The target is the bacterial ribonuclease VapC: MRRQGQPRGFLLDTDVLINLLKHAPGYRLLSHRYPPALYYASISKKELYGKRGLSGAEAKAIAALLQTLRQVNLDARILECFDTLLRNYHSCGLLKADALIAATAWAKGLMLVTGNVQDFHFIEEIAVVPPADFFKSWGSVQS

The starting binder is a nanobody, numbered sequentially along its chain: QVQLQESGGGLVQAGGSLRLSCAASGNIGYLNWTGWYRQAPGKEREFVAAIFRSGRTEYADSVKGRFTISRDNAKNTVYLQMNSLKPEDTAVYYCASEGGYYWGQGTQVTVSS

Predicted structure:
């Protein structure tokens, strides 16, 4: 994605957050001496809390997870990126929610972690990493 | 998982040419960007060239006009054709993908004067 050869941090798509909450196999955030900066978009927070019949226990678990991560709020740059991606990739079937996630990653120079790589791989402005690769690299304590 | 394997490094006289190869294997269907970096002894790793899925290319100013990056999609291989080599091009050359998330092991290029 960038000429520097290192990402500034990682944006976790909603599906990754759901799997962290469910404790899905391979989805573990362990301590690292030099951990990467981990982010989520404000739309992902809205999606998590928007579940029909959300229990108090589920809401508490979401809050606990998100407190360990950094939120990216919408701003004018993200909205500019969003509009650009919709214009450039409408013929690829890019959905508005995916465009907003991609725009967030693009605007903030973050690498997107998502299990839905096929929904994003055609977007040249961002780099995408599947969760299996990400959690192998950053999901365990580094010795 | 993505593995990157470089090859084609070696010793060459100034003014000569080499072609480096970077073969990608594993779950590579989503990769948008493959590039080359180099690191000379005692120096920081620096960008050399990159090719995007679309075929768009980017080059560091120090190599423009001398180096050409290209891709063979049938072989999942990216090439760096290095012409008019200079002693200052001496370095370990690394293949990287997805902005440096995936890295190869490096291949040595030595340009003698």
């Amino acid at each position: 994605m960038r000429r520097q050869g290192q990402p500034r941090g990682f944006l976790l798509d909603t599906d990754v957050l759901i799997n962290l909450l469910k404790h899905a196999p391979g989805y573990r955030l362990l301590s690292h001496r030099y951990p990467p900066a981990l982010y989520y978009a404000s739309i992902s927070k809205k999606e998590l809390y928007g579940k029909r019949g959300l229990s108090g226990a589920e809401a508490k678990a979401i809050a606990a997870l998100l407190q360990t991560l950094r939120q990216v709020n919408l701003d004018a740059r993200i909205l500019e990126c969003f509009d650009t991606l919709l214009r450039n990739y409408h013929s690829c079937g890019l959905l508005k929610a995916d465009a907003l996630i991609a725009a967030t990653a693009w605007a903030k120079g973050l690498m997107l972690v998502t299990g839905n790589v096929q929904d994003f791989h055609f977007i040249e402005e961002i780099a995408v990493v599947p969760p299996a690769d990400f959690f192998k690299s950053w999901g365990s304590v580094q010795s | 998982q993505v593995q990157l394997q470089e090859s084609g490094g070696g010793l060459v006289q100034a003014g000569g040419s080499l072609r480096l190869s970077c073969a990608a294997s594993g779950n590579i269907g989503y990769l948008n960007w493959t590039g080359w970096y180099r690191q000379a002894p005692g120096k920081e790793r620096e960008f050399v060239a990159a090719i995007f899925r679309s075929g768009r290319t980017e080059y560091a100013d120090s190599v423009k006009g001398r180096f050409t990056i290209s891709r063979d999609n049938a072989k999942n291989t990216v090439y760096l054709q290095m012409n008019s080599l200079k002693p200052e091009d001496t370095a370990v050359y690394y293949c990287a993908s997805e902005g440096g998330y995936y890295w190869g092991q490096g291949t040595q290029v030595t340009v003698s004067s």

All structures and binding outcomes here are predictions from modeled interfaces, not measurements.

The first trial is p.Tyr101Val, in CDR3. The binder's Tyr101 rests against target Phe10, Met111 and Val129 and hydrogen-bonds to Ser137 and the Asp133 backbone. Predicted binding shows a large loss relative to the baseline, the starting design. The variant has no reliable placement on the target, probably because valine lacks both the ring's reach and its hydroxyl.

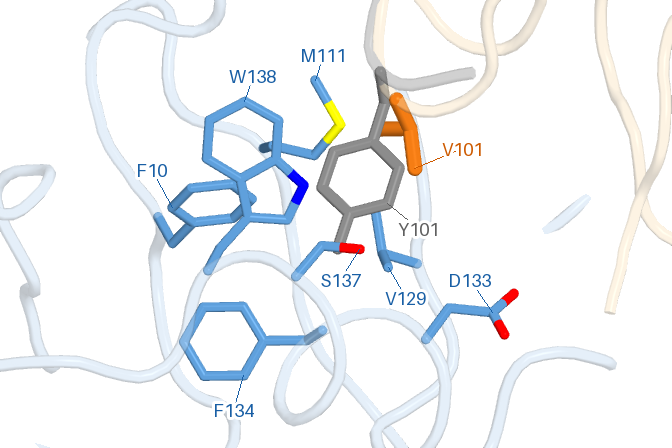
The p.Tyr101Val site near target Phe10, Met111 and Val129, with the old side chain gray, the new one orange and target residues blue. These views use one predicted model apiece and draw its polar contacts as dashes; some don't hold up in repeat predictions, and the text doesn't count them.

Next door, p.Tyr102Lys replaces a tyrosine that lies against target Asp133 and hydrogen-bonds to it. The variant is predicted to bind far worse, and its position is uncertain. Lysine could in principle pair with aspartate, but a flexible chain may be a poor substitute for a flat ring.

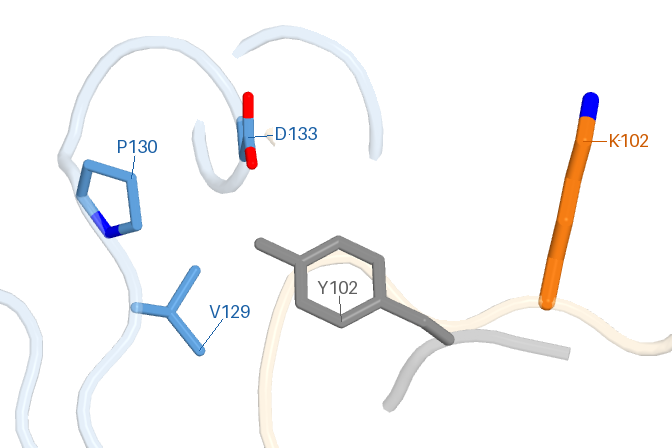
The p.Tyr102Lys variant laid onto the baseline pose, beside target Pro130 and Asp133.

With p.Gly99Arg, a long side chain enters CDR3 where glycine only grazes target Met1, Arg2, Gly5 and Gln6. Predicted affinity rises sharply. The binder shifts, and Arg99 hydrogen-bonds to the target's Glu124 backbone and lies against Ala127. These contacts, and perhaps a positive charge near an acidic loop, likely favor the new pose. This variant becomes the baseline.

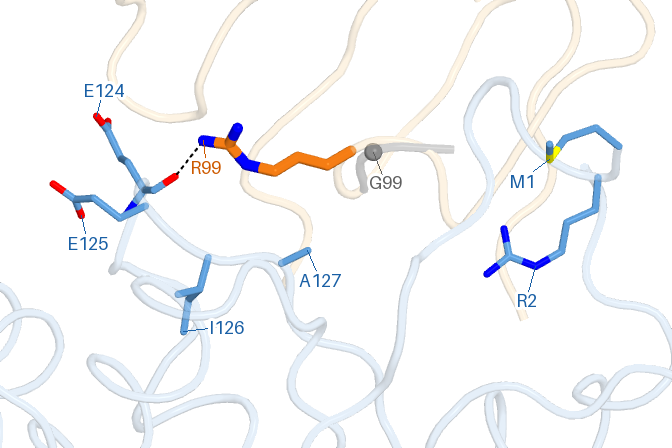
The p.Gly99Arg site with target Glu124, Glu125, Ile126 and Ala127.

In CDR1, p.Tyr30Phe removes the hydroxyl from a ring that now sits on target Val117 and Pro130. The edit is predicted to enhance affinity. Phe30 keeps those contacts and adds target Val128, while the binder's Trp103 picks up target Met1. A wholly nonpolar ring probably suits this hydrophobic patch better. The edit joins the baseline.

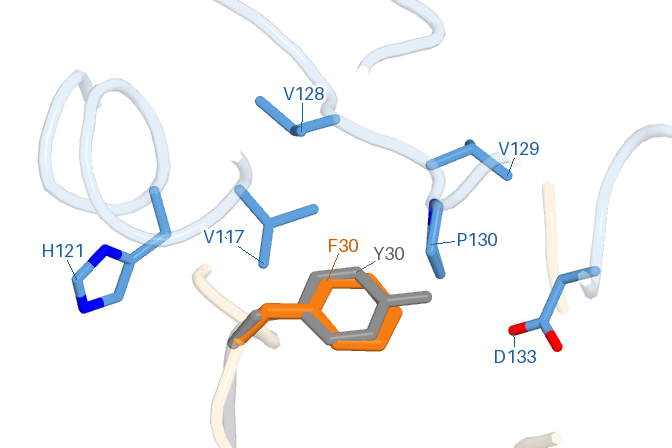
The p.Tyr30Phe site among target Val117, Val128 and Pro130.

The CDR2 edit p.Phe52His changes a ring that leans on target Glu124. The modeled complex appears much less stable than the baseline. No dependable pose emerges, which suggests that a smaller, more polar ring cannot supply the same packing.

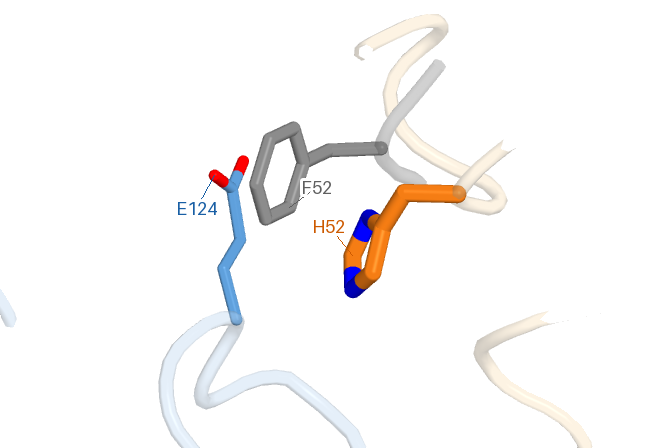
The p.Phe52His site beside target Glu124.

Back in CDR3, p.Gly100Gln replaces a glycine that only brushes target Arg3 and Met111. In short, the prediction is much worse. The binder adopts a different pose, with the Gln100 backbone hydrogen-bonded to target Arg8. The baseline arrangement may need glycine's small size or backbone freedom.

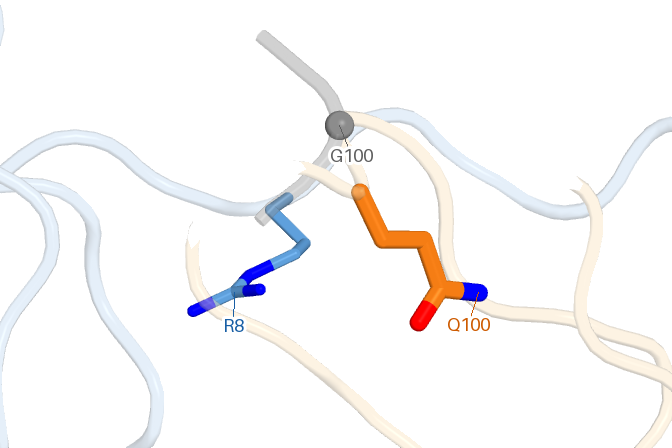
The p.Gly100Gln site with target Arg8.

The trial of p.Gly100Ile puts a branched, nonpolar residue at the same lightly contacting position. The computed result is a large loss of binding, with no trustworthy pose. Since polar and nonpolar replacements both fare badly, the constraint is probably loop shape or space.

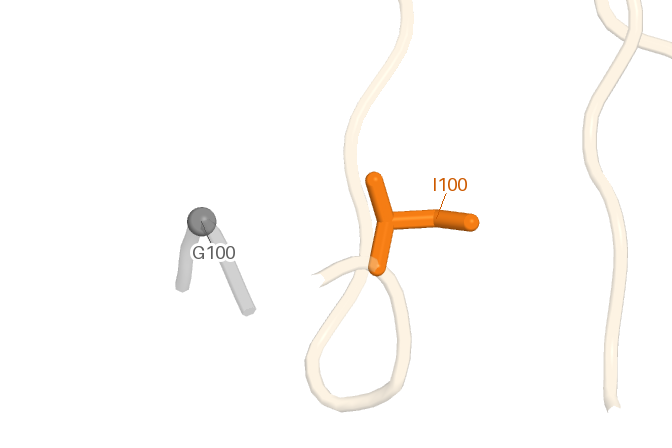
The p.Gly100Ile variant laid onto the baseline pose, with no target residue close enough to draw.

The edit p.Glu98Gln neutralizes a CDR3 residue that hydrogen-bonds to the backbone of target Val128. The variant is predicted to bind better. Gln98 retains that bond, and the binder's Asn32 gains one to the target's Ile126 backbone. An amide can donate as well as accept hydrogen bonds, and shedding a negative charge may help on a face bearing target Glu124 and Asp133. The baseline takes on this edit.

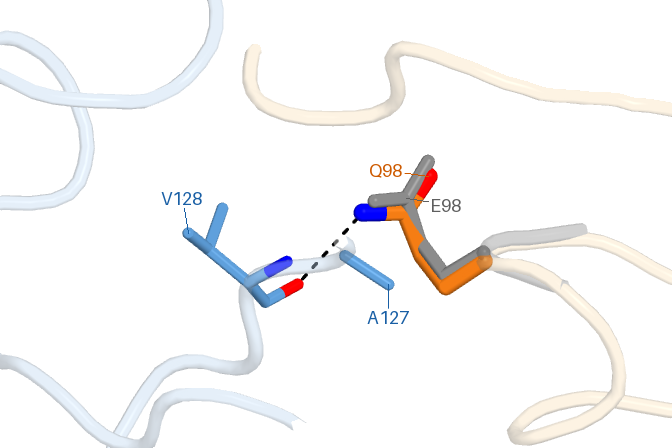
The p.Glu98Gln site beside target Ala127 and Val128.

Through p.Gly29Pro, CDR1 is stiffened at a glycine that scarcely meets target His121. Predicted affinity falls steeply. Pro29 makes the same faint contact, so the contacts do not explain the result. Proline may disturb the loop that presents the binder's Phe30 and Asn32.

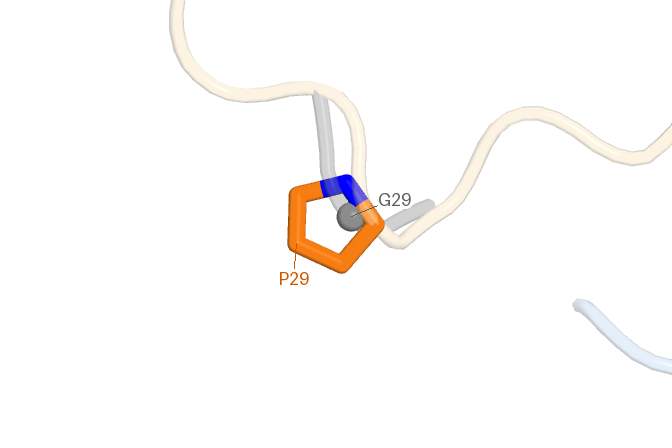
The p.Gly29Pro site, with no target residue close enough to draw.

In the same loop, p.Asn32Phe replaces an asparagine that hydrogen-bonds to the backbone of target His121, Ile123 and Ile126. The edit is predicted to reduce affinity greatly, and the binder finds no convincing position. Phenylalanine's side chain cannot make those bonds and probably crowds the target loop.

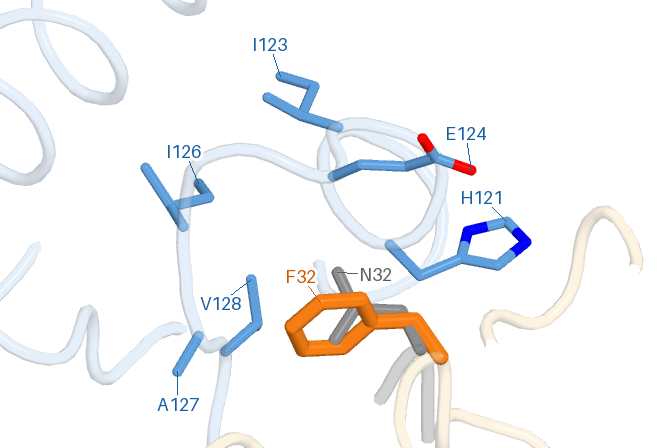
The p.Asn32Phe site among target His121, Ile123 and Ile126.

The edit p.Tyr101Asp puts a short acid in place of the ring on target Phe10, Met111 and Val129. The modeled complex appears far less stable, and its geometry is uncertain. As with valine, the lost aromatic packing is a likely cause, here perhaps compounded by charge against a hydrophobic surface.

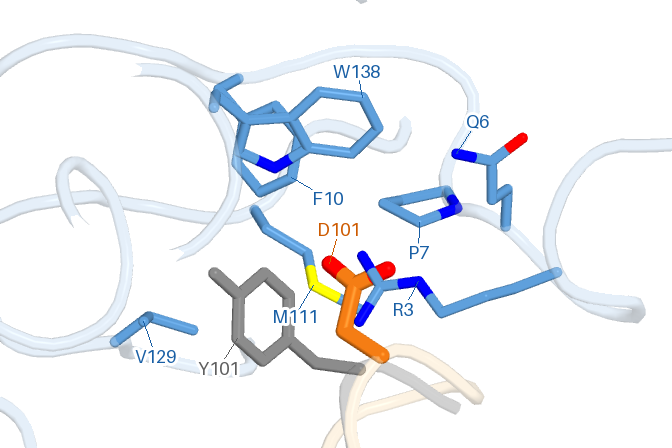
The p.Tyr101Asp variant laid onto the baseline pose, near target Phe10, Met111 and Val129.

With p.Tyr102Arg, a guanidinium group replaces the ring that lies on and hydrogen-bonds to target Asp133. The predicted verdict is far worse, again without a reliable pose. Together with lysine, this suggests that opposite charge cannot make up for tyrosine's shape and hydroxyl.

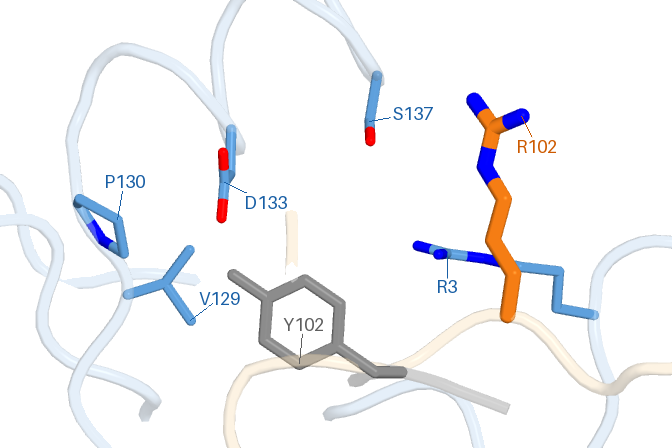
The p.Tyr102Arg variant laid onto the baseline pose, near target Pro130, Asp133 and Ser137.

In CDR2, p.Ser54Ala removes a hydroxyl that hydrogen-bonds to target Glu124. Computed binding is about level with the baseline. Ala54 makes only glancing contact with Glu124, so the bond seems to contribute little, perhaps because water can replace it. The baseline keeps serine.

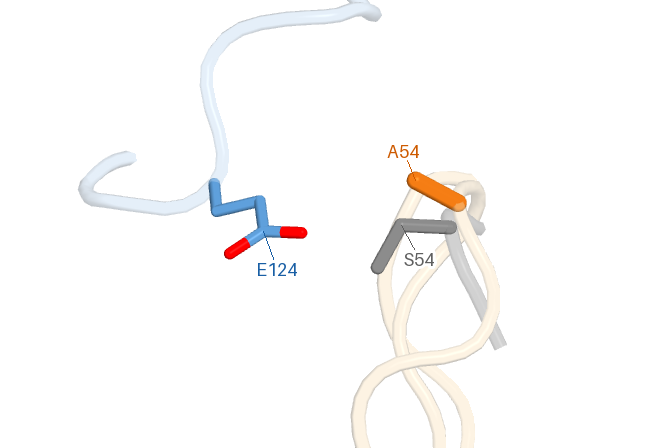
The p.Ser54Ala site beside target Glu124.

The edit p.Phe52Arg exchanges the ring leaning on target Glu124 for a positive side chain. The variant is predicted to bind far worse. Arg52 still lies against Glu124 but forms no salt bridge, while the binder's framework Tyr37 and Trp103 gain contacts with target Gln4 and Gly5, respectively. These contacts do not explain the loss, though the histidine result also points to a preference for a nonpolar ring.

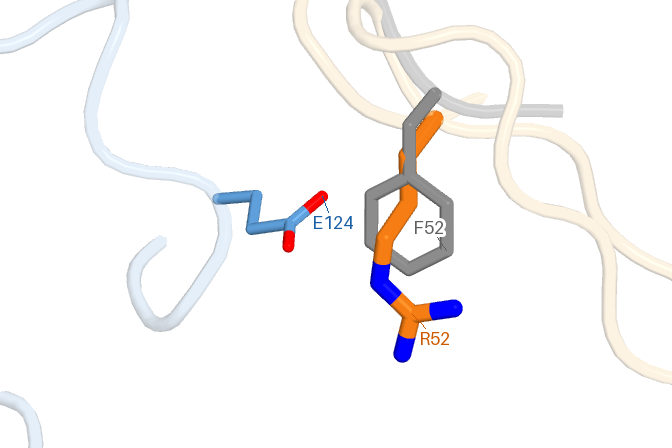
The p.Phe52Arg site beside target Glu124.

At the next position, p.Arg53Trp replaces an arginine that rests on and hydrogen-bonds to target His121. Predicted affinity falls. Trp53 lies against target Phe122 instead, where its rigid bulk may fit awkwardly.

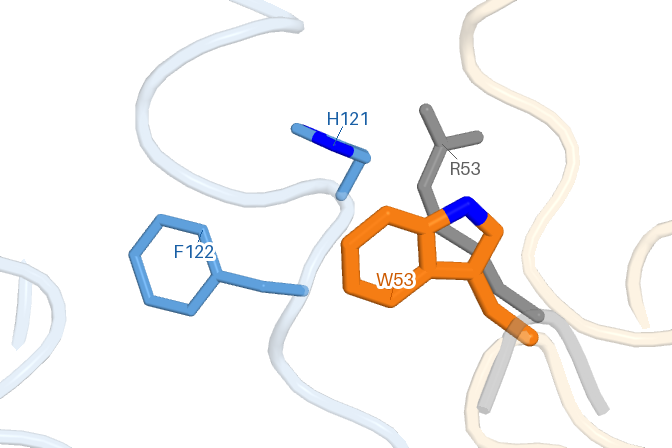
The p.Arg53Trp site with target His121 and Phe122.

The edit p.Arg53Leu puts a smaller hydrophobic residue in place of that same partner of target His121. It is predicted to roughly preserve affinity. Leu53 only skims target His121 and Phe122, and the binder's Tyr37 gains contact with target Gln4. Arginine's contacts therefore look dispensable, making bulk the likelier problem with tryptophan. The baseline keeps arginine.

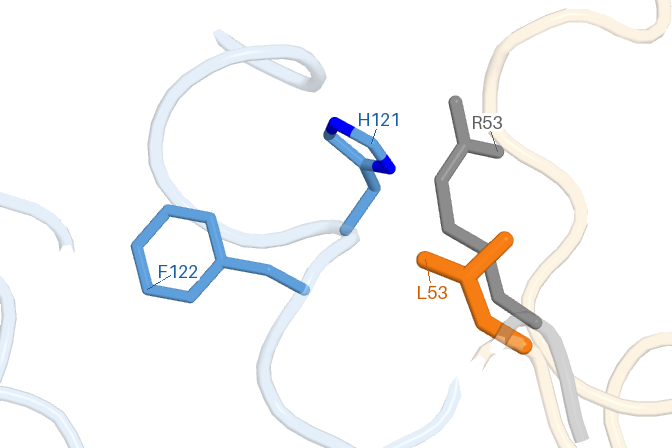
The p.Arg53Leu site with target His121 and Phe122.

The best design overall is p.Tyr30Phe/p.Glu98Gln/p.Gly99Arg, which has a confidently modeled interface and is predicted to bind far better than the start.

Its sequence is: QVQLQESGGGLVQAGGSLRLSCAASGNIGFLNWTGWYRQAPGKEREFVAAIFRSGRTEYADSVKGRFTISRDNAKNTVYLQMNSLKPEDTAVYYCASQRGYYWGQGTQVTVSS

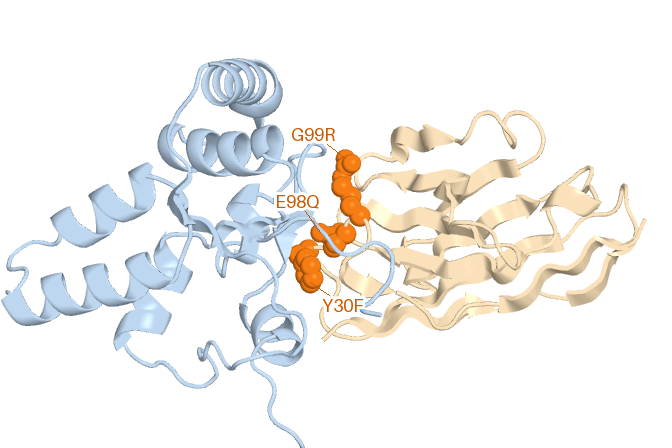
The final complex, with the target pale blue, the binder pale orange and the side chains that differ from the start as orange spheres.

The predictions favor a binder that sets aromatic rings on this target's hydrophobic patches: Tyr101 on target Phe10, Met111 and Val129, and Phe30 on target Val117, Val128 and Pro130. They also favor the binder's Tyr102 against target Asp133 and Phe52 against target Glu124. Along the target backbone from His121 to Val128, they favor hydrogen-bonding side chains, namely the binder's compact Asn32, neutral Gln98 and long, basic Arg99.

Binder position 54 tolerates alanine and position 53 leucine, although tryptophan at 53 is disfavored. The binder's Arg56 forms a modeled salt bridge with target Glu124, but its contribution is untested. The predictions argue against replacing Gly100 or putting proline at binder position 29, despite how little either glycine touches. They also argue against trading an aromatic ring for a positive charge merely because an acidic target residue is nearby.